# Redesigning an antibody against an FeS cluster biogenesis protein

The target is an FeS cluster biogenesis domain-containing protein from Candidatus Yanofskybacteria: MATLVGEIKGINNPELTIEVTGQAAEEIVKILYKNSARGLRIAVKGGGCSGMEYVIQLENGPHPTDTIFSGQIIIRDHVETYTIVIDPKSSAYVKGLQIDWEISNLSPRLVFKNPNARSSCSCGLSFDPKVKT

The starting antibody Fv, numbered sequentially along each chain: VH: DVQLQESGPSLVKPSQTLSLTCSVTGDDFYVAAISWIRKFPGNRLEYMGYVNEDGNTGYNPSLKSRISITRDTSKNQYYLDLNSVTTEDTATYYCANWGLAYWGQGTLVTVSA VL: DIVLTQSPATLSVTPGNSVSLSCRASQSIVDRLHWYQQKSHESPRLLIKYASHLESGIPSRFRGRGRGTRFRLSINSVETEDFGMYFCQQAFYNLATFGGGTKLEIK

Computed backbone of the complex, before any changes:
Amino acid sequence: MATLVGEIKGINNPELTIEVTGQAAEEIVKILYKNSARGLRIAVKGGGCSGMEYVIQLENGPHPTDTIFSGQIIIRDHVETYTIVIDPKSSAYVKGLQIDWEISNLSPRLVFKNPNARSSCSCGLSFDPKVKT
Amino acid sequence: DVQLQESGPSLVKPSQTLSLTCSVTGDDFYVAAISWIRKFPGNRLEYMGYVNEDGNTGYNPSLKSRISITRDTSKNQYYLDLNSVTTEDTATYYCANWGLAYWGQGTLVTVSA
Amino acid sequence: DIVLTQSPATLSVTPGNSVSLSCRASQSIVDRLHWYQQKSHESPRLLIKYASHLESGIPSRFRGRGRGTRFRLSINSVETEDFGMYFCQQAFYNLATFGGGTKLEIK
Repeated sequence: MATLVGEIKGINNPELTIEVTGQAAEEIVKILYKNSARGLRIAVKGGGCSGMEYVIQLENGPHPTDTIFSGQIIIRDHVETYTIVIDPKSSAYVKGLQIDWEISNLSPRLVFKNPNARSSCSCGLSFDPKVKT
Repeated sequence: DVQLQESGPSLVKPSQTLSLTCSVTGDDFYVAAISWIRKFPGNRLEYMGYVNEDGNTGYNPSLKSRISITRDTSKNQYYLDLNSVTTEDTATYYCANWGLAYWGQGTLVTVSA
Repeated sequence: DIVLTQSPATLSVTPGNSVSLSCRASQSIVDRLHWYQQKSHESPRLLIKYASHLESGIPSRFRGRGRGTRFRLSINSVETEDFGMYFCQQAFYNLATFGGGTKLEIK
């Protein structure tokens, strides 16, 4: 499987970058096709195992203040594009975020690895905010 | 590979319901949702709406109260119903996949008294 | 709603010459713009996805560019098979819209 992977800069916020692995990109495209959606919204809210948690939603019309990431992957010889959308409040928690796809003995899922987090929940959807010194 | 084919009547009277079927062969992931598009005389294209794998729909606001798009997964068939048609609904009707990369051949529907 | 405005409405060209077709969006759609060709009695044919990505099987004389609100389709050295209608389509929202089209015809 050929993939277009690596760091993705925010189209309207290029100082903000995320990483999406090839496996995650493929699964995101599948999710968008199954659900007739144009993008995936990732938000951070309080709660969860480590005090903060990533929430995933389907997105079909970003707000102008959202940060928009446009990624590409080659599936079956076709270039597919996917969009990740992050609201301004959540953007502080996603700098350098890596989105991966993990197949576990329980179930496959998107996994969020945040270098700015002190810990992450085994569910892969929550993290403890990290304060730099 | 994937093939889509439209079928239904070529002539419909005003005030009636236009009903078309899209038959899909080839079970490709990329055709999990089906769109309907029409081309008017004069070469204007209009996206009408879609139905996805779970049966959820989205409709062009200009058609909002008149359109219904449904599916029958047991037959790999997708349906367009357009109520209360007028001569302005005369068009060639296409079904296509969500990505609009695979299109049917199109079927001309004329609305005439 | 996103309105796509294509210009010119008609473009006459002698085969061998190059042309450029314009599509303007009423708001930014990033790179979510596709280009289609439709010849008489045929279904639309996807040429370019996401502003600049040539679909498999499409000749390399077709080239797309643009981002935001302004997009262009170029055809380098037009061939006789290229005459027909060209449409742009936004894929920014789940409900697509199309431009009004440009007719490419022989001069």

Every structure here, and every gain, loss or tie, is a computational estimate rather than a measurement.

Round 1. The replacements are heavy-chain tyrosine 30 to lysine, heavy-chain asparagine 52 to lysine and light-chain valine 30 to histidine. Predicted affinity worsens. In the starting design, which remains the incumbent, heavy-chain Tyr30 rests against target Tyr33 and light-chain Val30 against target Ile11. More polar side chains may suit these hydrophobic contacts poorly, but the variant cannot be placed reliably.

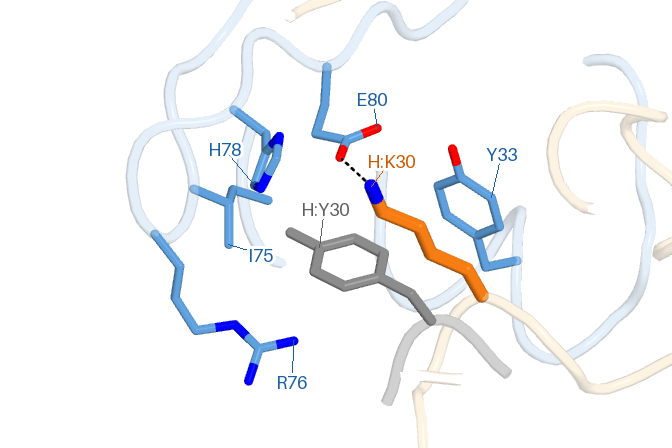
Heavy-chain tyrosine 30 (gray) to lysine (orange), with target residues including Tyr33 and Glu80 in blue. In every panel, a dashed line is a polar contact in that particular model; the description keeps to bonds found in a majority of the models.

Round 2. With heavy-chain phenylalanine 29 to serine and light-chain phenylalanine 92 to glutamate, predicted affinity falls sharply. No dependable pose emerges. Heavy-chain Phe29 only grazes target Lys30, whereas light-chain Phe92 lies against target Pro62, a nonpolar ring that probably makes a poor partner for a charge.

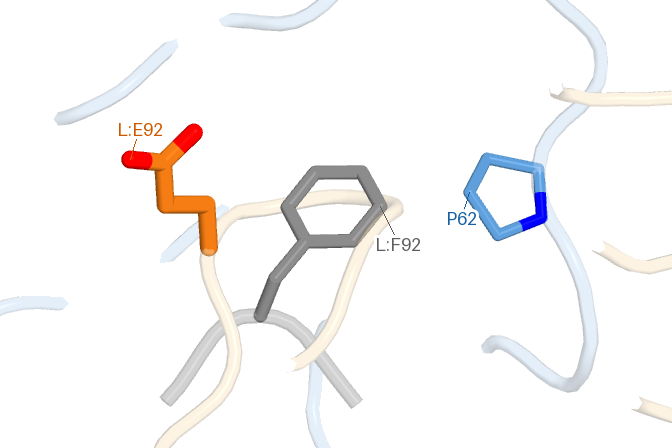
Light-chain phenylalanine 92 to glutamate, beside target Pro62.

Round 3. Heavy-chain glutamate 53 to aspartate and heavy-chain tryptophan 98 to phenylalanine leave predicted affinity about level. Either acid just brushes target Lys34. The smaller ring keeps target Ser36 and Arg38 but gives up Tyr33 and Ala37, and a salt bridge to target Glu80 disappears elsewhere. New light-chain contacts with target Ile11 and Asn60 may compensate. The incumbent stays.

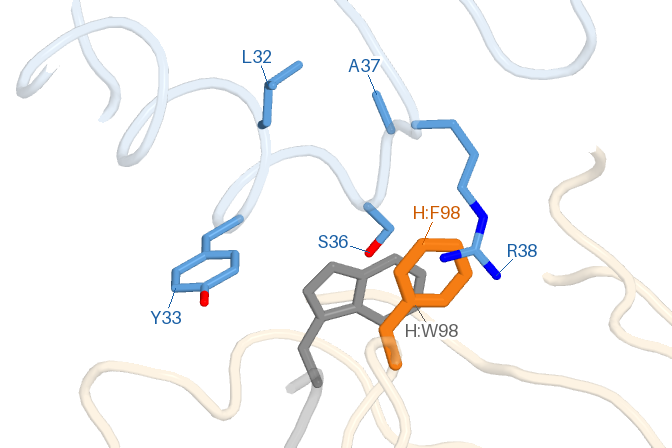
Heavy-chain tryptophan 98 to phenylalanine, near target Tyr33, Ser36, Ala37 and Arg38.

Round 4. Here light-chain lysine 49 to isoleucine and light-chain tyrosine 93 to phenylalanine lower predicted binding. The new pose is uncertain. Phenylalanine could keep Tyr93's backbone hydrogen bond to target Arg38, so suspicion falls on isoleucine, which cannot reproduce Lys49's salt bridge to target Glu80 or its hydrogen bond to the target's Val79 backbone.

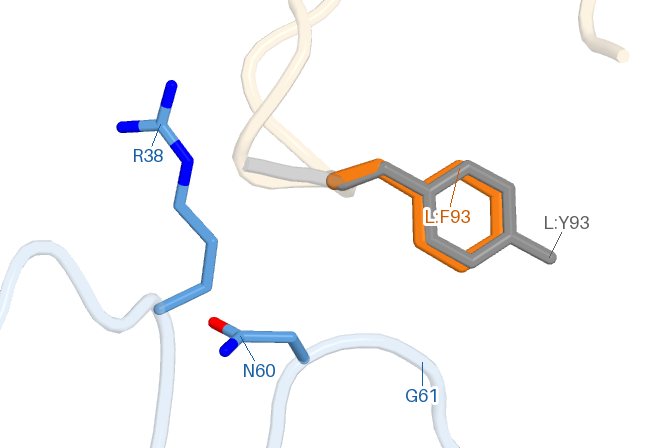
Light-chain tyrosine 93 to phenylalanine, overlaid on the earlier pose near target Arg38, Asn60 and Gly61.

Round 5. Light-chain phenylalanine 92 to leucine and light-chain asparagine 94 to tryptophan place the variant above the incumbent in predicted binding. Leu92 keeps target Pro62 and also reaches Pro64, while Trp94 adds a hydrogen bond between its backbone and that of target Asn60. A closer fit along this loop may outweigh polar links lost at target Gln72, Val79 and Glu80. Both replacements carry forward.

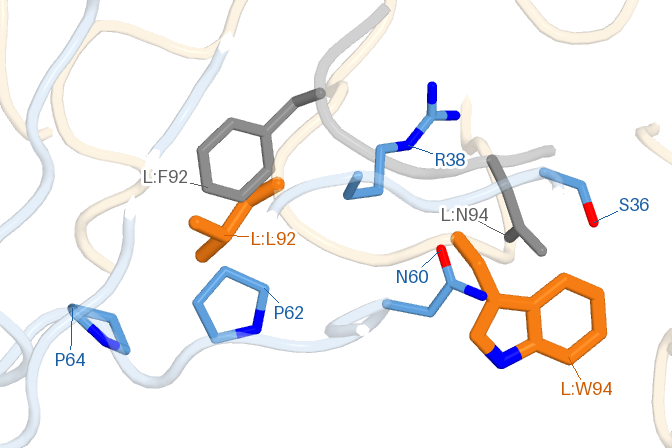
Light-chain phenylalanine 92 to leucine and asparagine 94 to tryptophan, near target Asn60, Pro62 and Pro64.

Round 6. For this binder, heavy-chain phenylalanine 29 to isoleucine, light-chain lysine 49 to valine and light-chain tyrosine 93 to asparagine greatly hinder predicted binding. In the incumbent, Phe29 leans on target Arg76, Tyr93 covers target Gly61, and Lys49 scarcely reaches target Val79. Losing both aromatic rings may be the cost, though there is no trustworthy pose to check.

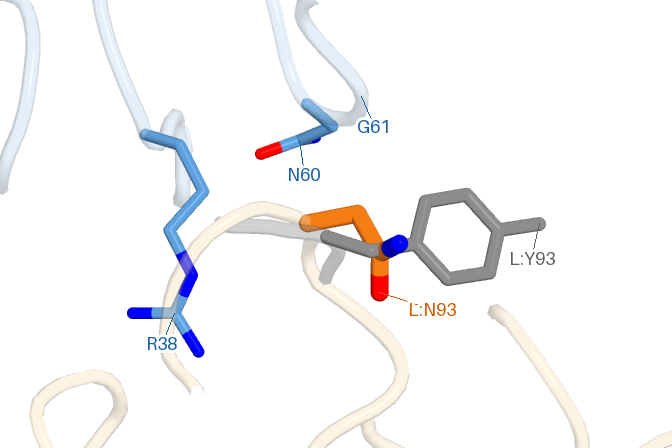
Light-chain tyrosine 93 to asparagine, overlaid on the earlier pose near target Arg38, Asn60 and Gly61.

Round 7. The replacements are heavy-chain asparagine 52 to phenylalanine and light-chain leucine 92 to tryptophan. Predicted affinity worsens markedly, and the pose is unresolved. Phenylalanine lacks the polar group to replace Asn52's hydrogen bond with target Ser36, and tryptophan may be too bulky beside target Pro62 and Pro64.

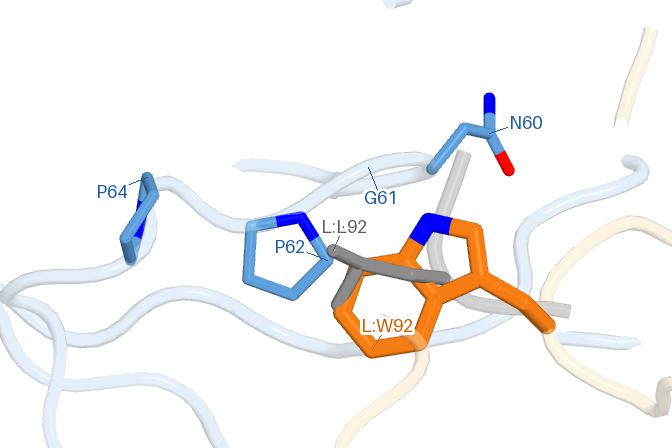
Light-chain leucine 92 to tryptophan, near target Asn60, Gly61, Pro62 and Pro64.

Round 8. With heavy-chain phenylalanine 29 to tryptophan, heavy-chain valine 31 to asparagine and light-chain tryptophan 94 back to asparagine, predicted affinity increases. Where Phe29 meets target Arg76, the broader Trp29 spreads over the target's helical Val29, Lys30 and Tyr33, plus Ile75, plausibly burying more surface. Heavy-chain position 31 makes no lasting contact either way, and light-chain Asn94 hydrogen-bonds to target Asn60. All three carry forward, their separate contributions unknown.

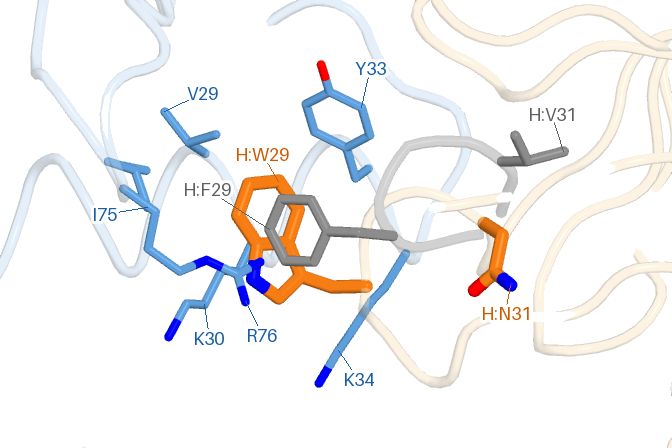
Heavy-chain phenylalanine 29 to tryptophan and valine 31 to asparagine, near target Val29, Lys30, Tyr33 and Ile75.

Round 9. Heavy-chain tryptophan 29 to valine, heavy-chain asparagine 97 to tyrosine and light-chain tyrosine 50 to histidine bring a predicted affinity loss. The valine meets target Arg76 instead of the helix, and the new tyrosine finds no stable partner. Light-chain His50 trades packing against target Glu80 and Thr81 for a hydrogen bond to the latter. Reduced packing is a likely explanation.

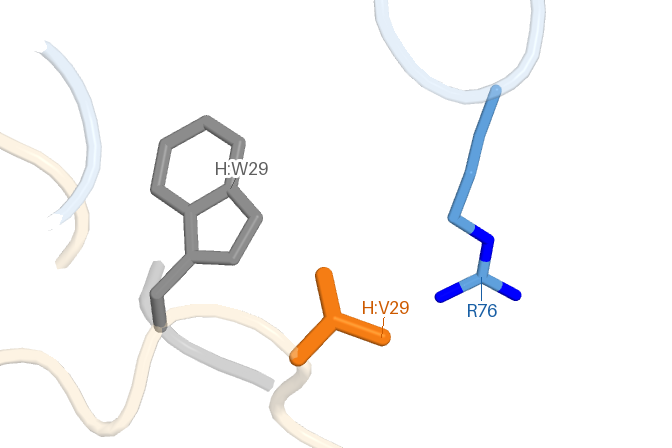
Heavy-chain tryptophan 29 to valine near target Arg76, with the old binder overlaid on the new pose.

Round 10. Here heavy-chain tyrosine 30 to asparagine, heavy-chain tyrosine 50 to serine and light-chain tyrosine 93 to leucine lower predicted binding steeply. In the incumbent, these rings sit against target Tyr33, Ser36 and Gly61 respectively, and the first also hydrogen-bonds to target Glu80. Smaller side chains probably leave gaps, although the variant has no convincing pose.

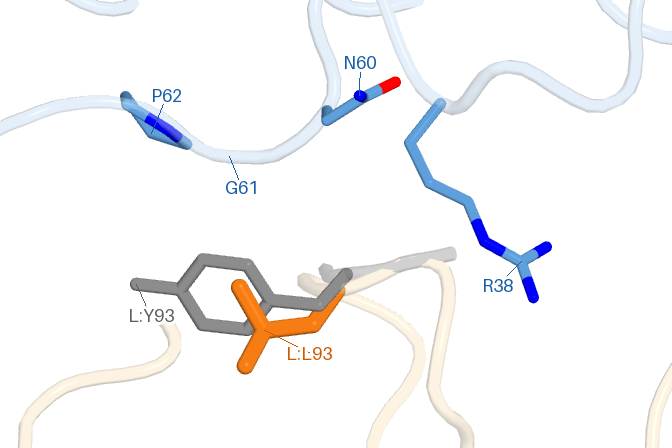
Light-chain tyrosine 93 to leucine, overlaid on the earlier pose near target Arg38, Gly61 and Pro62.

Round 11. Light-chain valine 30 to isoleucine and light-chain arginine 32 to lysine put predicted binding above the incumbent's. Ile30 keeps target Ile11 but loses Ile68. Lys32 retains the hydrogen bond to target Ser70 and exchanges those to target Tyr82 and Thr83 for one to Thr81. These local trades do not clearly explain the gain, but new hydrogen bonds from light-chain Ala91 and Tyr93 to target Arg38 and Pro62 may contribute. Both replacements are kept.

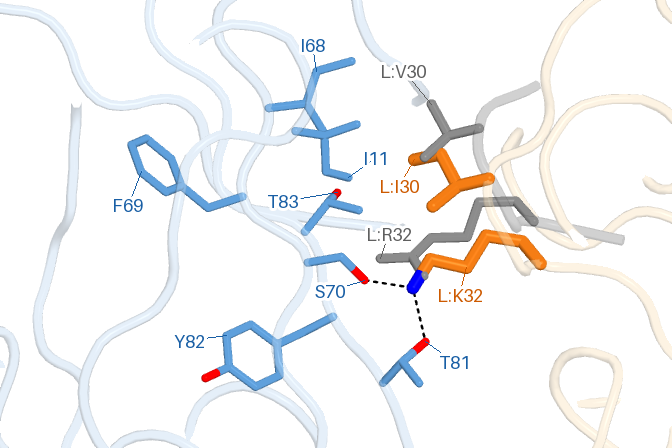
Light-chain arginine 32 to lysine and valine 30 to isoleucine, near target Ile11, Ser70, Thr81 and Thr83.

Round 12. For this binder, heavy-chain aspartate 28 to glutamate and light-chain tyrosine 50 to leucine severely hinder predicted binding. Asp28 forms a salt bridge with target Arg76, while Tyr50 lies along target Val79, Glu80 and Thr81 and hydrogen-bonds to that glutamate. The pose shifts, and neither new residue holds a contact. Since the acid keeps its charge, the missing ring and hydroxyl may matter more.

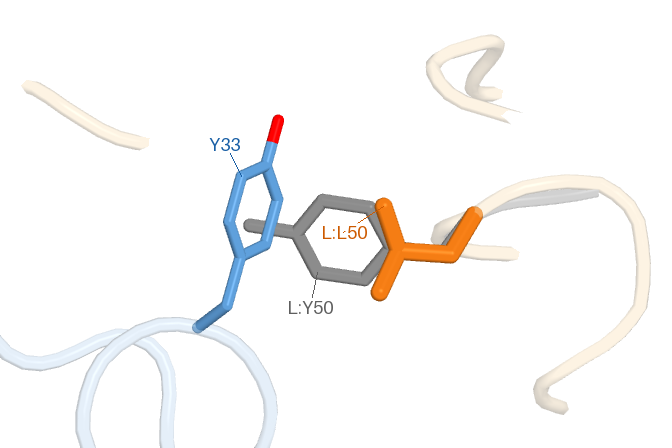
Light-chain tyrosine 50 to leucine near target Tyr33, with the old binder overlaid on the new pose.

Round 13. The replacements are heavy-chain tryptophan 29 to phenylalanine and heavy-chain tyrosine 30 to isoleucine. Predicted affinity worsens greatly, with no reliable pose. Phenylalanine serves in earlier incumbents but probably covers less of the target helix, and isoleucine offers neither a ring for target Tyr33 nor a hydroxyl for target Glu80.

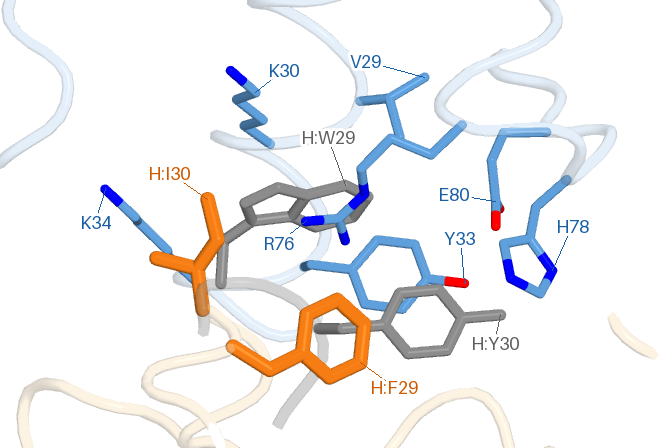
Heavy-chain tryptophan 29 to phenylalanine and tyrosine 30 to isoleucine, overlaid on the earlier pose near target Lys30, Tyr33 and Glu80.

Round 14. With heavy-chain tyrosine 30 to isoleucine, heavy-chain asparagine 56 to aspartate and light-chain glutamate 55 to valine, predicted affinity drops sharply. The latter two positions have little or no contact before or after, which points toward the tyrosine. Its links to target Tyr33 and Glu80 vanish, and nearby heavy-chain Asp28 and Trp29 lose contacts too.

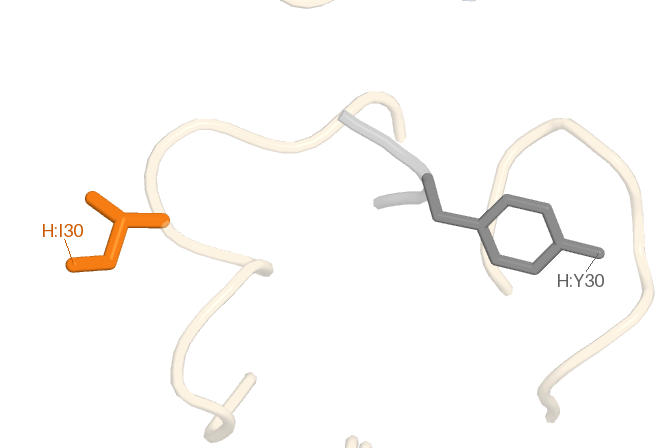
Heavy-chain tyrosine 30 to isoleucine, with the old binder overlaid on the new pose and no target residue near enough to draw.

The best design comes from round 11 and is predicted to bind far better than the start. Its new residues are heavy-chain Trp29 and Asn31 and light-chain Ile30, Lys32 and Leu92: VH: DVQLQESGPSLVKPSQTLSLTCSVTGDDWYNAAISWIRKFPGNRLEYMGYVNEDGNTGYNPSLKSRISITRDTSKNQYYLDLNSVTTEDTATYYCANWGLAYWGQGTLVTVSA VL: DIVLTQSPATLSVTPGNSVSLSCRASQSIIDKLHWYQQKSHESPRLLIKYASHLESGIPSRFRGRGRGTRFRLSINSVETEDFGMYFCQQALYNLATFGGGTKLEIK

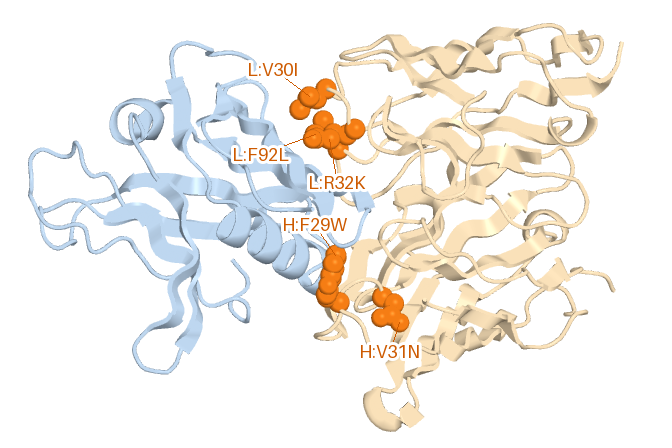
The final complex, with the target pale blue, the binder pale orange and side chains that differ from the start as orange spheres.

Because replacements always come in groups, preferences at single positions are inferences. On the heavy chain, the predictions favor large aromatics around target Tyr33, especially Trp29 and Tyr30, while position 98 appears to accept tryptophan or phenylalanine. Heavy-chain Asp28 supplies an acid for target Arg76, and heavy-chain Asn52 a small polar partner for target Asn35 and Ser36.

On the light chain, they favor Lys49 and Tyr50 at target Glu80, Lys32 for hydrogen bonds to the target strands, and an aliphatic residue at position 30 against target Ile11. Light-chain Leu92 and Tyr93 suit the loop around target Pro62. The predictions argue against swapping the interface aromatics for small or aliphatic residues, making the polar anchors hydrophobic, or putting charge or extra bulk at light-chain position 92.